# Mutations in a minibinder designed against a Ruthenibacterium oxidoreductase subunit

The target was NAD(P)H-dependent oxidoreductase subunit E from Ruthenibacterium, possibly a single domain of it.

Target sequence: MDSHAAISEILDYYANRSDKSDQTVIISLLRELQQANGCIPVSLQERAANAAGVPVSIIRTLMKFHSDLKSSDYRHEITVCTGVRCGSQHASSLLALLRQELKPNKDGISEDGSIRLCVQSCFKKCRSAPNVMVDEVLHPAATREDVLAILNQLRTREKE

Starting minibinder, 63 residues: MSEEEKIFNALQQLNYKLLEELIKEHPGLSEESSDFLYELFVQMQTKARKEFEKEMKKIREAQ

Predicted structure:
């Protein structure tokens, strides 16, 4: 069964449930859609909302609470630490550079869909600020040139 | 499904739709404020479901 047909069957099954708007049922729907499609893009989120009988904002909210549910098939994650002590002028400059280079949507997903840009507060490593995390690898005292090199390396691995 | 559960499920669905309508009636809300309200409401409905199931268990055990 191809993924398009599997998605249609999943949506029909959940749309016919009497408890279709219950959060636990919606989460099961989203997990099945993700298993079939790899991710849950905006168009599929809208179809899930219609099947569940809830506004799409509820789908997006549930996805925020369940980090295993992904809106796109990104392969890398970059996190900038912006806590009170980590939110130095330099950290803000790095974040602005990343936003300029990646042009992320409201979910933090880069224009080509490959990278998710996140912002996080951190209380534990203020002395090594600014901290940038790339795929769970910490880059303490990151510079603009470090960030550009990281982006170039990630883009080269993608090979378009 | 019990009649109580049917009513509760319908109520949860109506509550989500009502929230969307109320947010639409307040166009001055920022997107950030709207997101906060949706997050709060999801958390409230989670707690409501847990309490509903707790009470239904008591009812079933009394029968």
């Amino acid at each position: 069964m191809d993924s398009h047909a599997a998605i249609s069957e999943i949506l029909d099954y959940y749309a016919n449930r009497s408890d279709k708007s219950d959060q636990t049922v919606i989460i099961s729907l989203l997990r099945e859609l993700q298993q079939a499609n790899g991710c849950i893009p905006v168009s599929l989120q809208e179809r899930a909302a219609n099947a569940a009988g809830v506004p799409v904002s509820i789908i997006r909210t549930l996805m925020k609470f369940h980090s295993d549910l992904k809106s796109s098939d990104y392969r890398h994650e970059i996190t900038v630490c912006t806590g009170v002590r980590c939110g130095s002028q330099h950290a803000s400059s790095l974040l602005a550079l990343l936003r300029q280079e990646l042009k992320p949507n409201k979910d933090g997903i880069s224009e080509d869909g490959s990278i998710r840009l996140c912002v996080q507060s951190c209380f534990k490593k203020c002395r090594s600020a600014p901290n940038v995390m790339v795929d769970e690898v910490l880059h303490p005292a990151a510079t603009r040139e470090d960030v550009l090199a990281i982006l170039n390396q990630l883009r080269t691995r993608e090979k378009e | 499904m019990s009649e109580e559960e049917k009513i509760f499920n319908a109520l949860q669905q109506l509550n989500y739709k009502l929230l969307e309508e109320l947010i639409k009636e307040h166009p001055g809300l920022s997107e950030e404020s709207s997101d906060f309200l949706y997050e709060l409401f999801v958390q409230m409905q989670t707690k409501a479901r847990k309490e509903f199931e707790k009470e239904m268990k008591k009812i079933r055990e009394a029968q």

The site combined a polar stretch of the target, from Ser18 to Gln23, with a loop carrying Gly53, Val54 and Pro55 and a helix presenting Ser57, Ile58, Thr61, Leu62, Lys64 and Phe65. The binder faced it with two helices.

All structures were computed, and every verdict on binding came from a prediction about the interface, not from a measurement. Each design was made by mutating the template, meaning the best binder so far, and was compared with it.

## Design 1

The mutations p.Asn9Thr, p.Tyr38Leu, p.Gln43Ser and p.Gln45Pro gave a large predicted loss. In the template, Asn9 had rested on target Asp19, Tyr38 on target Ser57 and Ile58, and Gln43 on target Phe65. The variant could not be placed reliably. Gln45 had only grazed target Gln23, but proline lacks a backbone amide hydrogen and may have disrupted helix 2.

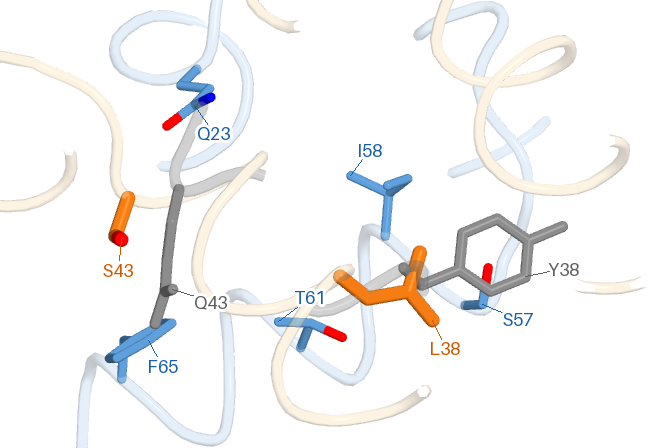
Mutations p.Tyr38Leu and p.Gln43Ser, with old side chains in gray, new ones in orange, and target residues including Ser57, Ile58 and Phe65 in blue. Throughout, dashed lines are the polar contacts of just the one model drawn; only those that persist from model to model count as bonds in the text.

## Design 2

The calculation strongly disfavored p.Tyr38His with p.Glu39Ile. These helix 2 neighbors had lain along the target helix, Tyr38 against its Ser57 and Ile58, and Glu39 against its Thr61 and Phe65 with a salt bridge to its Lys64. Histidine offered a smaller ring and isoleucine no charge, but no dependable model emerged to show what mattered.

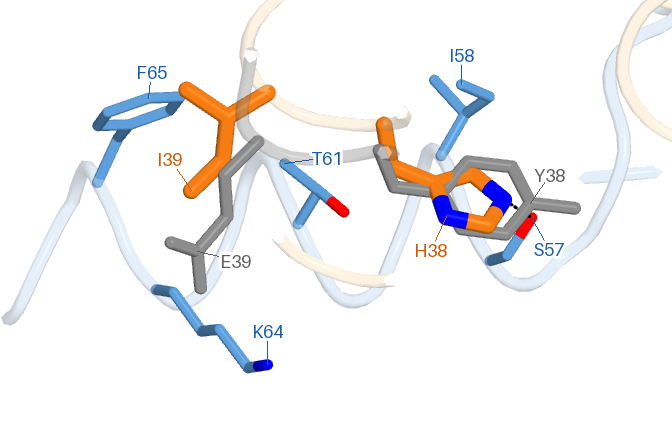
Mutations p.Tyr38His and p.Glu39Ile with target Ser57, Ile58, Thr61, Lys64 and Phe65.

## Design 3

A large predicted loss followed p.Glu20Asp and p.Tyr38Met. Glu20, on helix 1, had leaned on target Pro55, which the shorter aspartate may not have reached. Methionine replaced the rigid ring over target Ser57 and Ile58 with a flexible chain. The resulting binding mode was uncertain.

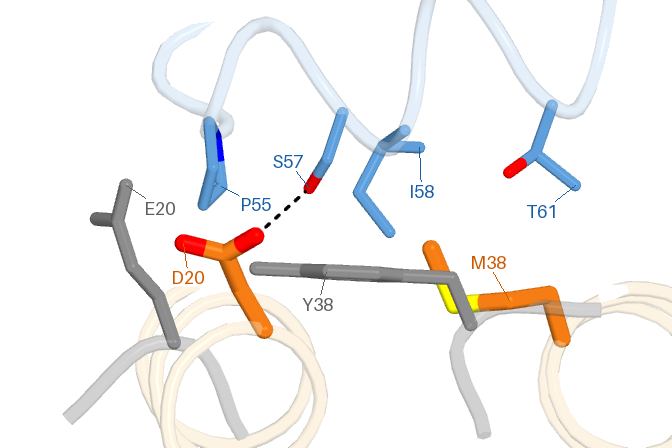
Mutations p.Tyr38Met and p.Glu20Asp with target Pro55, Ser57, Ile58 and Thr61.

## Design 4

Together, p.Tyr16Phe and p.Glu20Leu were strongly disfavored. Tyr16, on helix 1, had covered target Val54 and Ile58 and hydrogen-bonded to target Gln23. Phenylalanine kept the ring without the hydroxyl, while leucine removed the charge beside target Pro55. Losing either polar group might explain why no convincing complex was found.

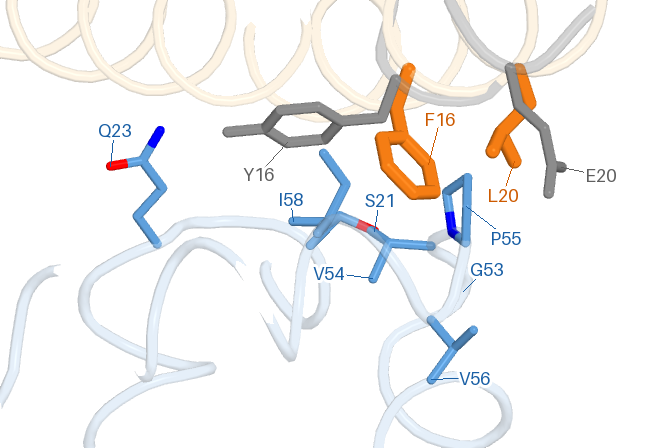
Mutations p.Tyr16Phe and p.Glu20Leu overlaid on the template pose, with target Gln23, Val54, Pro55 and Ile58.

## Design 5

Combining p.Tyr16Gly with p.Arg49Leu produced a large predicted loss. Glycine, which tends to destabilize helices, removed the side chain that had met target Gln23, Val54 and Ile58. On helix 2, leucine could not reproduce the salt bridge from Arg49 to target Asp22. The binder's position was left unresolved.

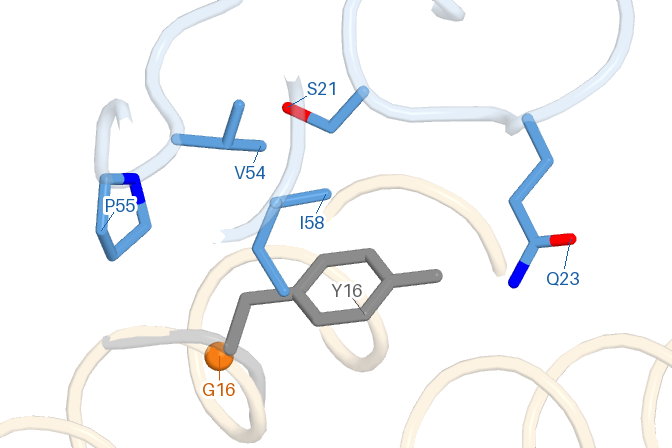
Mutation p.Tyr16Gly overlaid on the template pose, with target Gln23, Val54 and Ile58.

## Design 6

The pair p.Glu39Asp and p.Val42Leu was strongly disfavored by the calculation. Both original residues had sat against target Thr61 and Phe65, and the Val42 backbone had hydrogen-bonded to target Gln23. Aspartate may have fallen short of target Lys64, or leucine may have crowded the interface, but the model was too uncertain to tell.

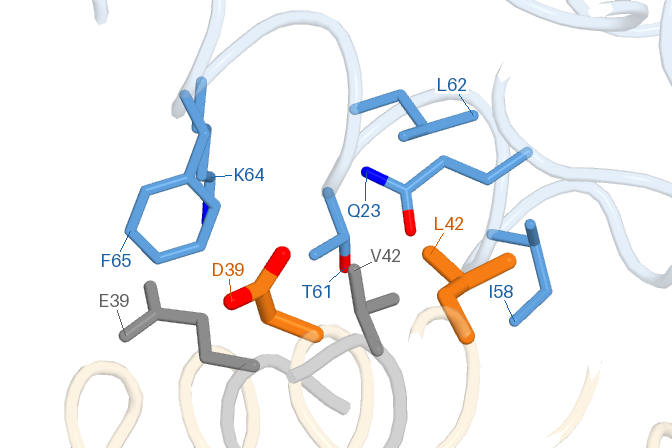
Mutations p.Val42Leu and p.Glu39Asp with target Gln23, Thr61, Lys64 and Phe65.

## Design 7

Introducing p.Gln13Arg, p.Lys17Arg, p.Tyr38His and p.Gln45Tyr led to a large predicted loss, without a credible complex. Gln13 had touched target Ser21 and hydrogen-bonded to the backbone of target Gly53, a geometry the longer arginine might not match. The Tyr38 packing was also at stake, whereas Lys17 and Gln45 had made only glancing contacts.

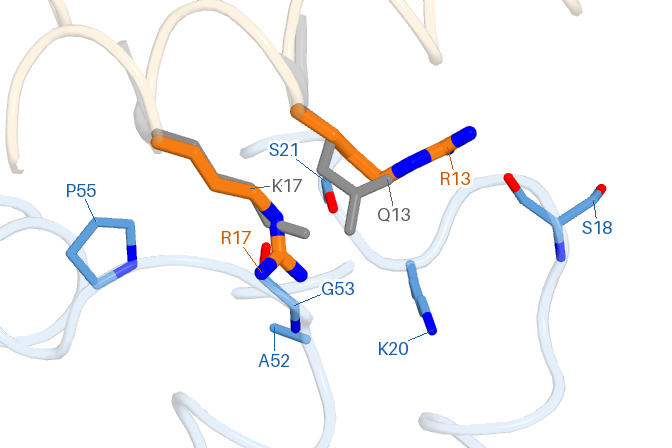
Mutations p.Gln13Arg and p.Lys17Arg overlaid on the template pose, with target Ser21, Gly53 and Pro55.

## Design 8

The set p.Glu31Asp, p.Tyr38Met, p.Glu39Ala and p.Val42His was heavily disfavored and yielded no reliable placement. Glu31 had merely brushed target Lys106, but the other three residues had lined the target helix. Removing a ring and a salt bridge while pushing a larger, polar histidine toward target Thr61 and Phe65 plausibly spoiled that fit.

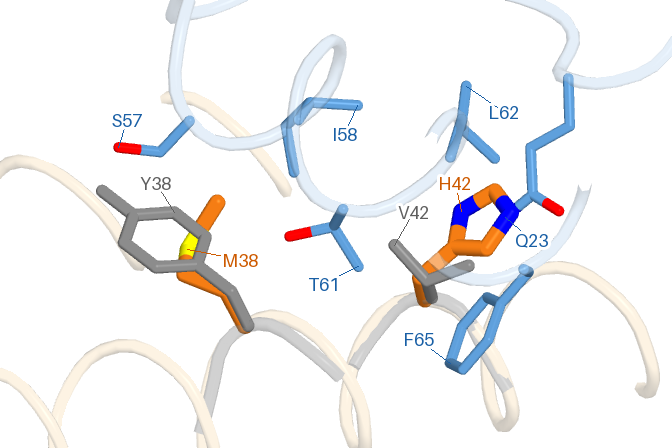
Mutations p.Val42His and p.Tyr38Met overlaid on the template pose, with target Ser57, Ile58, Thr61 and Phe65.

## Design 9

With p.Gln12Arg and p.Glu39Tyr, the prediction was essentially unchanged, and the starting binder remained the template. Tyr39 gave up the salt bridge to target Lys64, kept target Thr61 and Phe65, reached target Leu62 and hydrogen-bonded to target Gln23. Position 12 stayed peripheral.

The binder also shifted. Glu31 now paired with target Lys64 and Tyr16 met target Pro55, while packing against target Ser18, Asp19 and Ser21 disappeared. These exchanges apparently balanced, suggesting that the charge at position 39 was replaceable.

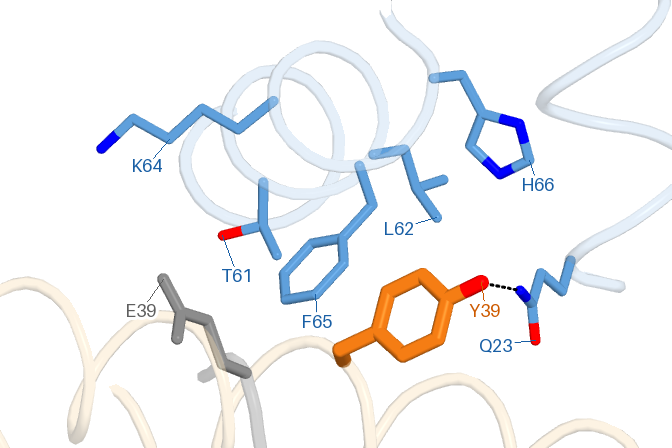
Mutation p.Glu39Tyr with target Gln23, Thr61, Leu62, Lys64 and Phe65.

## Design 10

A large loss was predicted for p.Met1Ser, p.Tyr38Ser, p.Val42Tyr and p.Thr46Leu. The serines shortened side chains that had touched target Ser18, Ser57 and Ile58, and leucine lacked the hydroxyl of Thr46, a hydrogen-bond partner of target Gln23. Tyrosine may also have been too bulky for the space Val42 had filled. No trustworthy pose resulted.

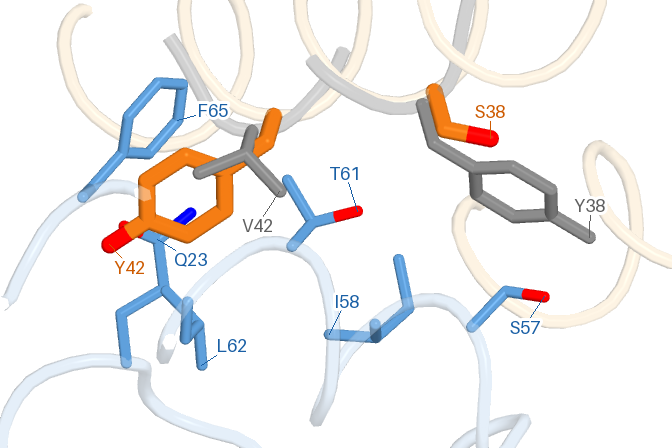
Mutations p.Val42Tyr and p.Tyr38Ser overlaid on the template pose, with target Ser57, Ile58, Thr61 and Phe65.

## Design 11

The mutations p.Phe36Leu and p.Glu39Ile gave a predicted gain, and this design became the template. Ile39 lost the salt bridge but added target Leu62 to its contacts with target Thr61 and Phe65, a largely nonpolar patch suited to a branched hydrocarbon. Position 36 had no consistent target contact before or after.

Much as in design 9, the binder moved away from target Ser18, Asp19 and Ser21. Glu31 took over target Lys64, Tyr16 gained target Pro55, and Asp35 gained target Thr61. Ile39 could not be credited alone, since Leu36 may have changed how helix 2 settled.

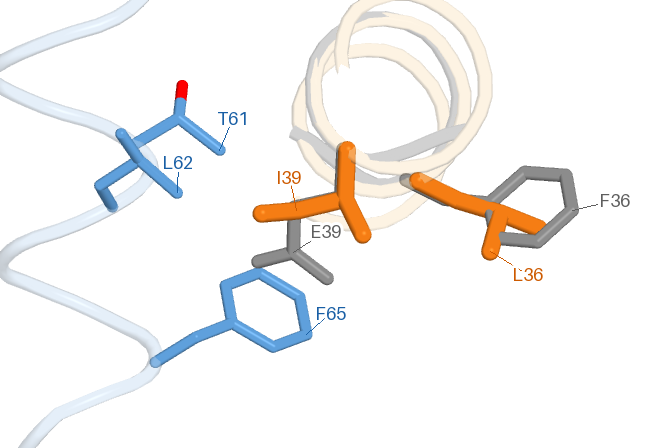
Mutations p.Glu39Ile and p.Phe36Leu, with the old binder overlaid on the new pose beside target Thr61, Leu62 and Phe65.

## Design 12

The calculation favored p.Glu4Leu with p.Tyr38His, and both were carried forward. His38 preserved the tyrosine's packing on target Ser57, Ile58 and Thr61 and added a hydrogen bond to that serine, as befits a compact ring with polar nitrogens. Position 4 stayed off the interface, although an indirect contribution was possible.

His38 and Ile39 had been strongly disfavored together in design 2. This binder differed from that one only by Leu4 and Leu36, so the value of the pair evidently depended on the rest of the sequence.

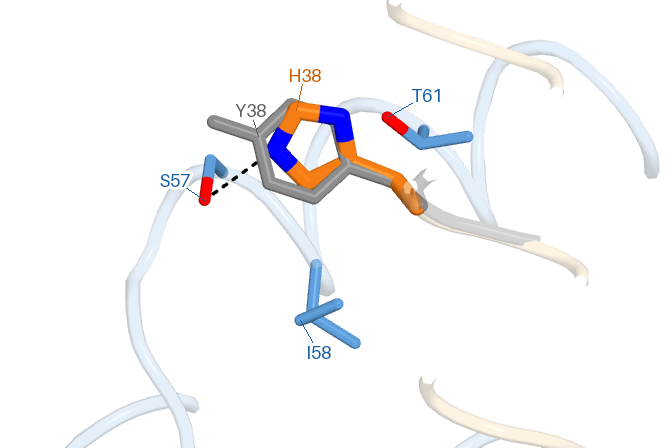
Mutation p.Tyr38His with target Ser57, Ile58 and Thr61.

## Design 13

Pairing p.Gln13Glu with p.Glu20Ser brought a large predicted loss. Glu13 lost the hydrogen bond to the backbone of target Gly53, probably because a carboxylate cannot donate one as an amide can. In this template, Glu20 had lain against target Pro55 and hydrogen-bonded to target Ser57, whereas the short Ser20 only skimmed the proline. Arg49 also lost its packing against target Asp22.

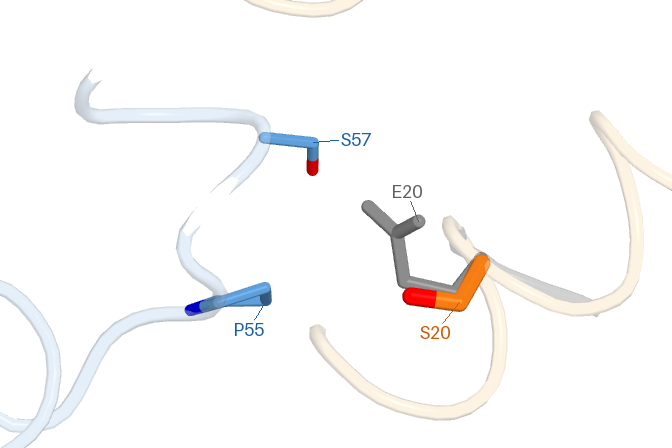
Mutation p.Glu20Ser with target Pro55 and Ser57.

## Design 14

The combination of p.Gln13Leu, p.Glu20Met, p.His38Gln and p.Arg49Tyr was strongly disfavored. It replaced residues that had hydrogen-bonded to target Gly53 and Ser57 and formed the salt bridge to target Asp22. The binder could not be positioned with confidence, perhaps because polar anchors on both helices changed at once.

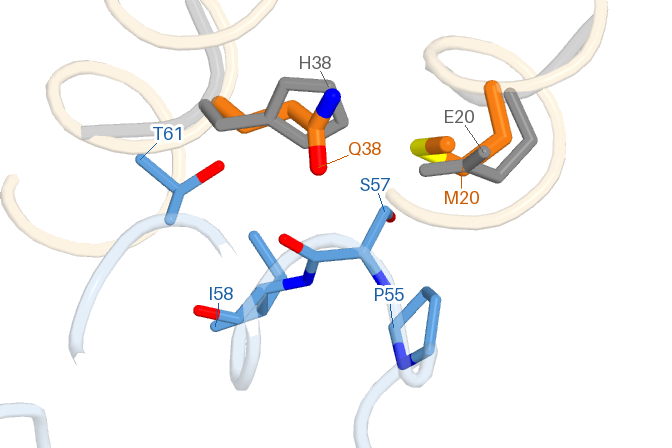
Mutations p.His38Gln and p.Glu20Met overlaid on the template pose, with target Pro55, Ser57, Ile58 and Thr61.

## Design 15

A predicted gain followed p.Ala10Glu, p.Ser33Thr, p.Leu37Ile and p.Ala48Ile, and all four entered the template. Position 10 lay on helix 1 and the others on helix 2. None engaged the target consistently before or after mutation, so the contacts did not explain the gain.

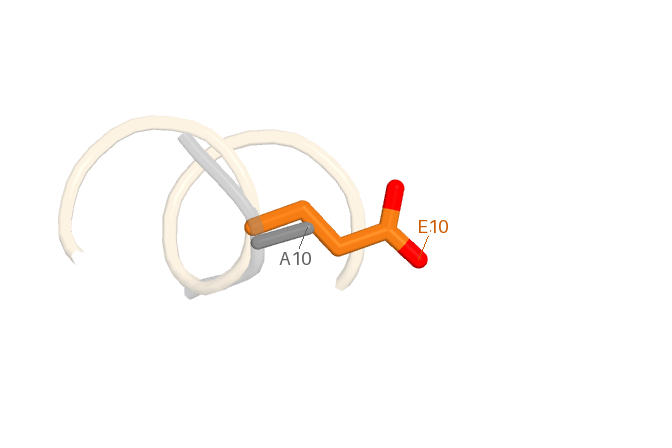
Mutation p.Ala10Glu, with no target residue near enough to be drawn.

## Design 16

For p.Glu20Tyr with p.Lys50Arg, the predicted loss was large. Lys50 had scarcely reached target Asp22, whereas Arg50 formed a salt bridge with it and a hydrogen bond to target Thr24. Tyr20, however, kept neither of the glutamate's contacts with target Pro55 and Ser57, which probably outweighed the new bonds.

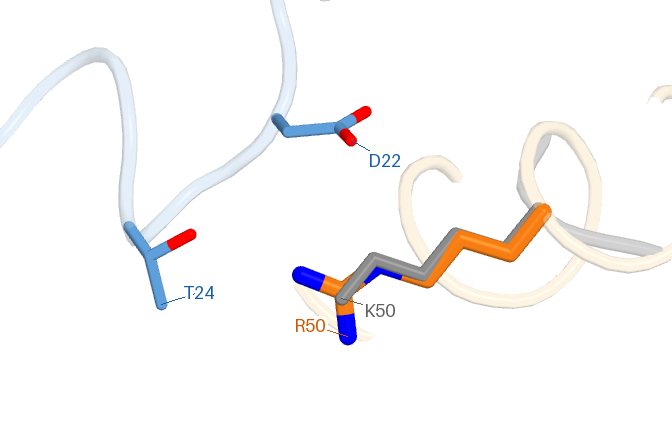
Mutation p.Lys50Arg with target Asp22 and Thr24.

## Design 17

The calculation heavily disfavored p.Leu36Ile with p.Lys50Asn and gave no dependable complex. By this stage, the template's Leu36 rested against target Phe65, while Lys50 lay at the fringe near target Asp22. Isoleucine branches closer to the backbone and may have fitted poorly, or asparagine may have weakened helix 2.

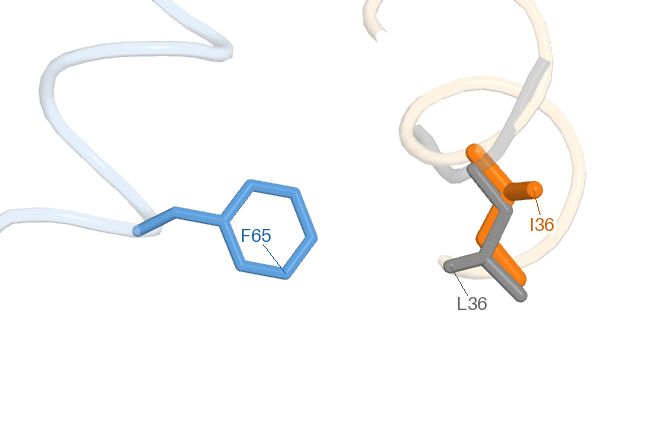
Mutation p.Leu36Ile with target Phe65.

## Design 18

Together, p.Glu20Val and p.Arg49Tyr produced a large predicted loss. The valine side chain could not hydrogen-bond to target Ser57, and tyrosine removed the positive charge beside target Asp19 and Asp22. Either change could account for the uncertain binding mode.

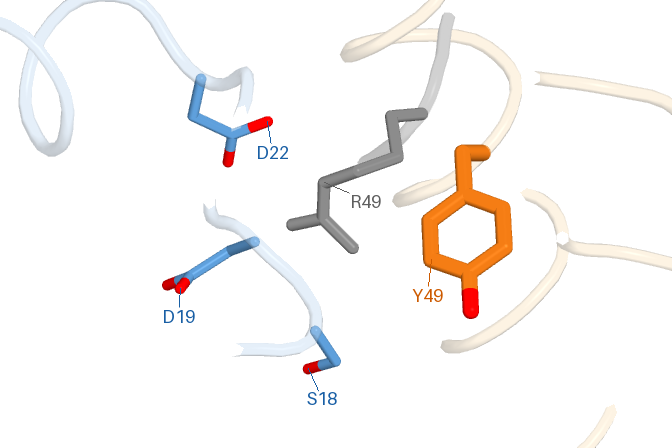
Mutation p.Arg49Tyr overlaid on the template pose, with target Ser18, Asp19 and Asp22.

## Design 19

The mutations p.Asp35Gln and p.Thr46Lys were strongly disfavored. Asp35 had contacted target Thr61 and Phe65 and formed a salt bridge with target Lys64, which the neutral Gln35 only grazed. Thr46 had fitted against target Asp22 and hydrogen-bonded to the backbone of target Gln23, which the long Lys46 hardly touched.

The binder shifted, giving Asn9 and Val42 new contacts. These apparently did not compensate, as Glu31 also lost its salt bridge, His38 its packing on target Ile58, and Ile39 its packing on target Thr61.

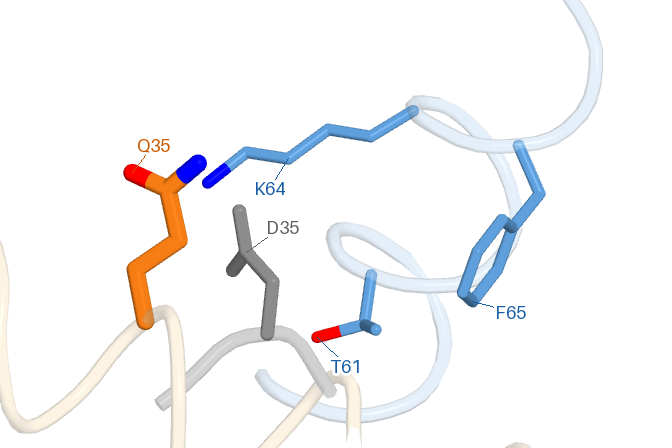
Mutation p.Asp35Gln with target Thr61, Lys64 and Phe65.

## The final binder and the target's preferences

Design 15 was the best overall, with a large predicted gain over the start. It carried p.Glu4Leu, p.Ala10Glu, p.Ser33Thr, p.Phe36Leu, p.Leu37Ile, p.Tyr38His, p.Glu39Ile and p.Ala48Ile.

Final sequence: MSELEKIFNELQQLNYKLLEELIKEHPGLSEETSDLIHILFVQMQTKIRKEFEKEMKKIREAQ

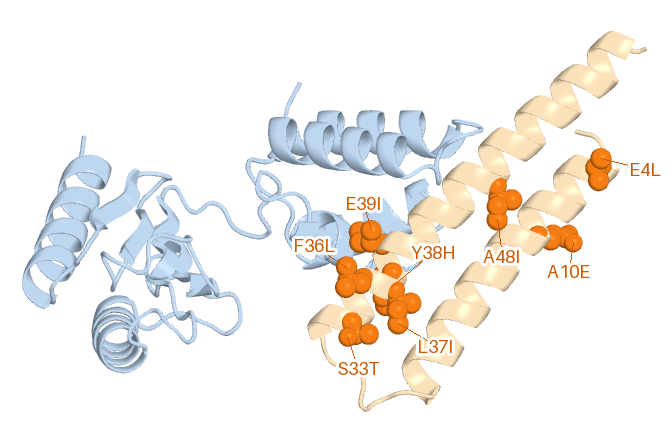
The final complex, with the target in pale blue, the binder in pale orange and side chains that differ from the start as orange spheres.

The predictions favored a nonpolar center on binder helix 2, with Ile39 over target Thr61, Leu62 and Phe65, Leu36 beside that phenylalanine, and a small Val42 against target Gln23 and Ile58. In this setting, His38 supplied both packing and a hydrogen bond to target Ser57. Complementary charges flanked the center, with Glu31 and Asp35 at target Lys64 and Arg49 at target Asp22, while the short, polar Thr46 met the backbone of target Gln23. On helix 1, the favored design kept the Gln13 amide for target Gly53, the Tyr16 ring for target Val54, Pro55 and Ile58, and Glu20 for target Pro55 and Ser57.

The calculation disfavored every design that replaced Glu20, enlarged Val42, or altered Gln13, Tyr16, Asp35, Thr46 or Arg49. Because no mutation was tested alone, individual roles remained inferences, but the predictions favored keeping these anchors and avoiding extra bulk at position 42.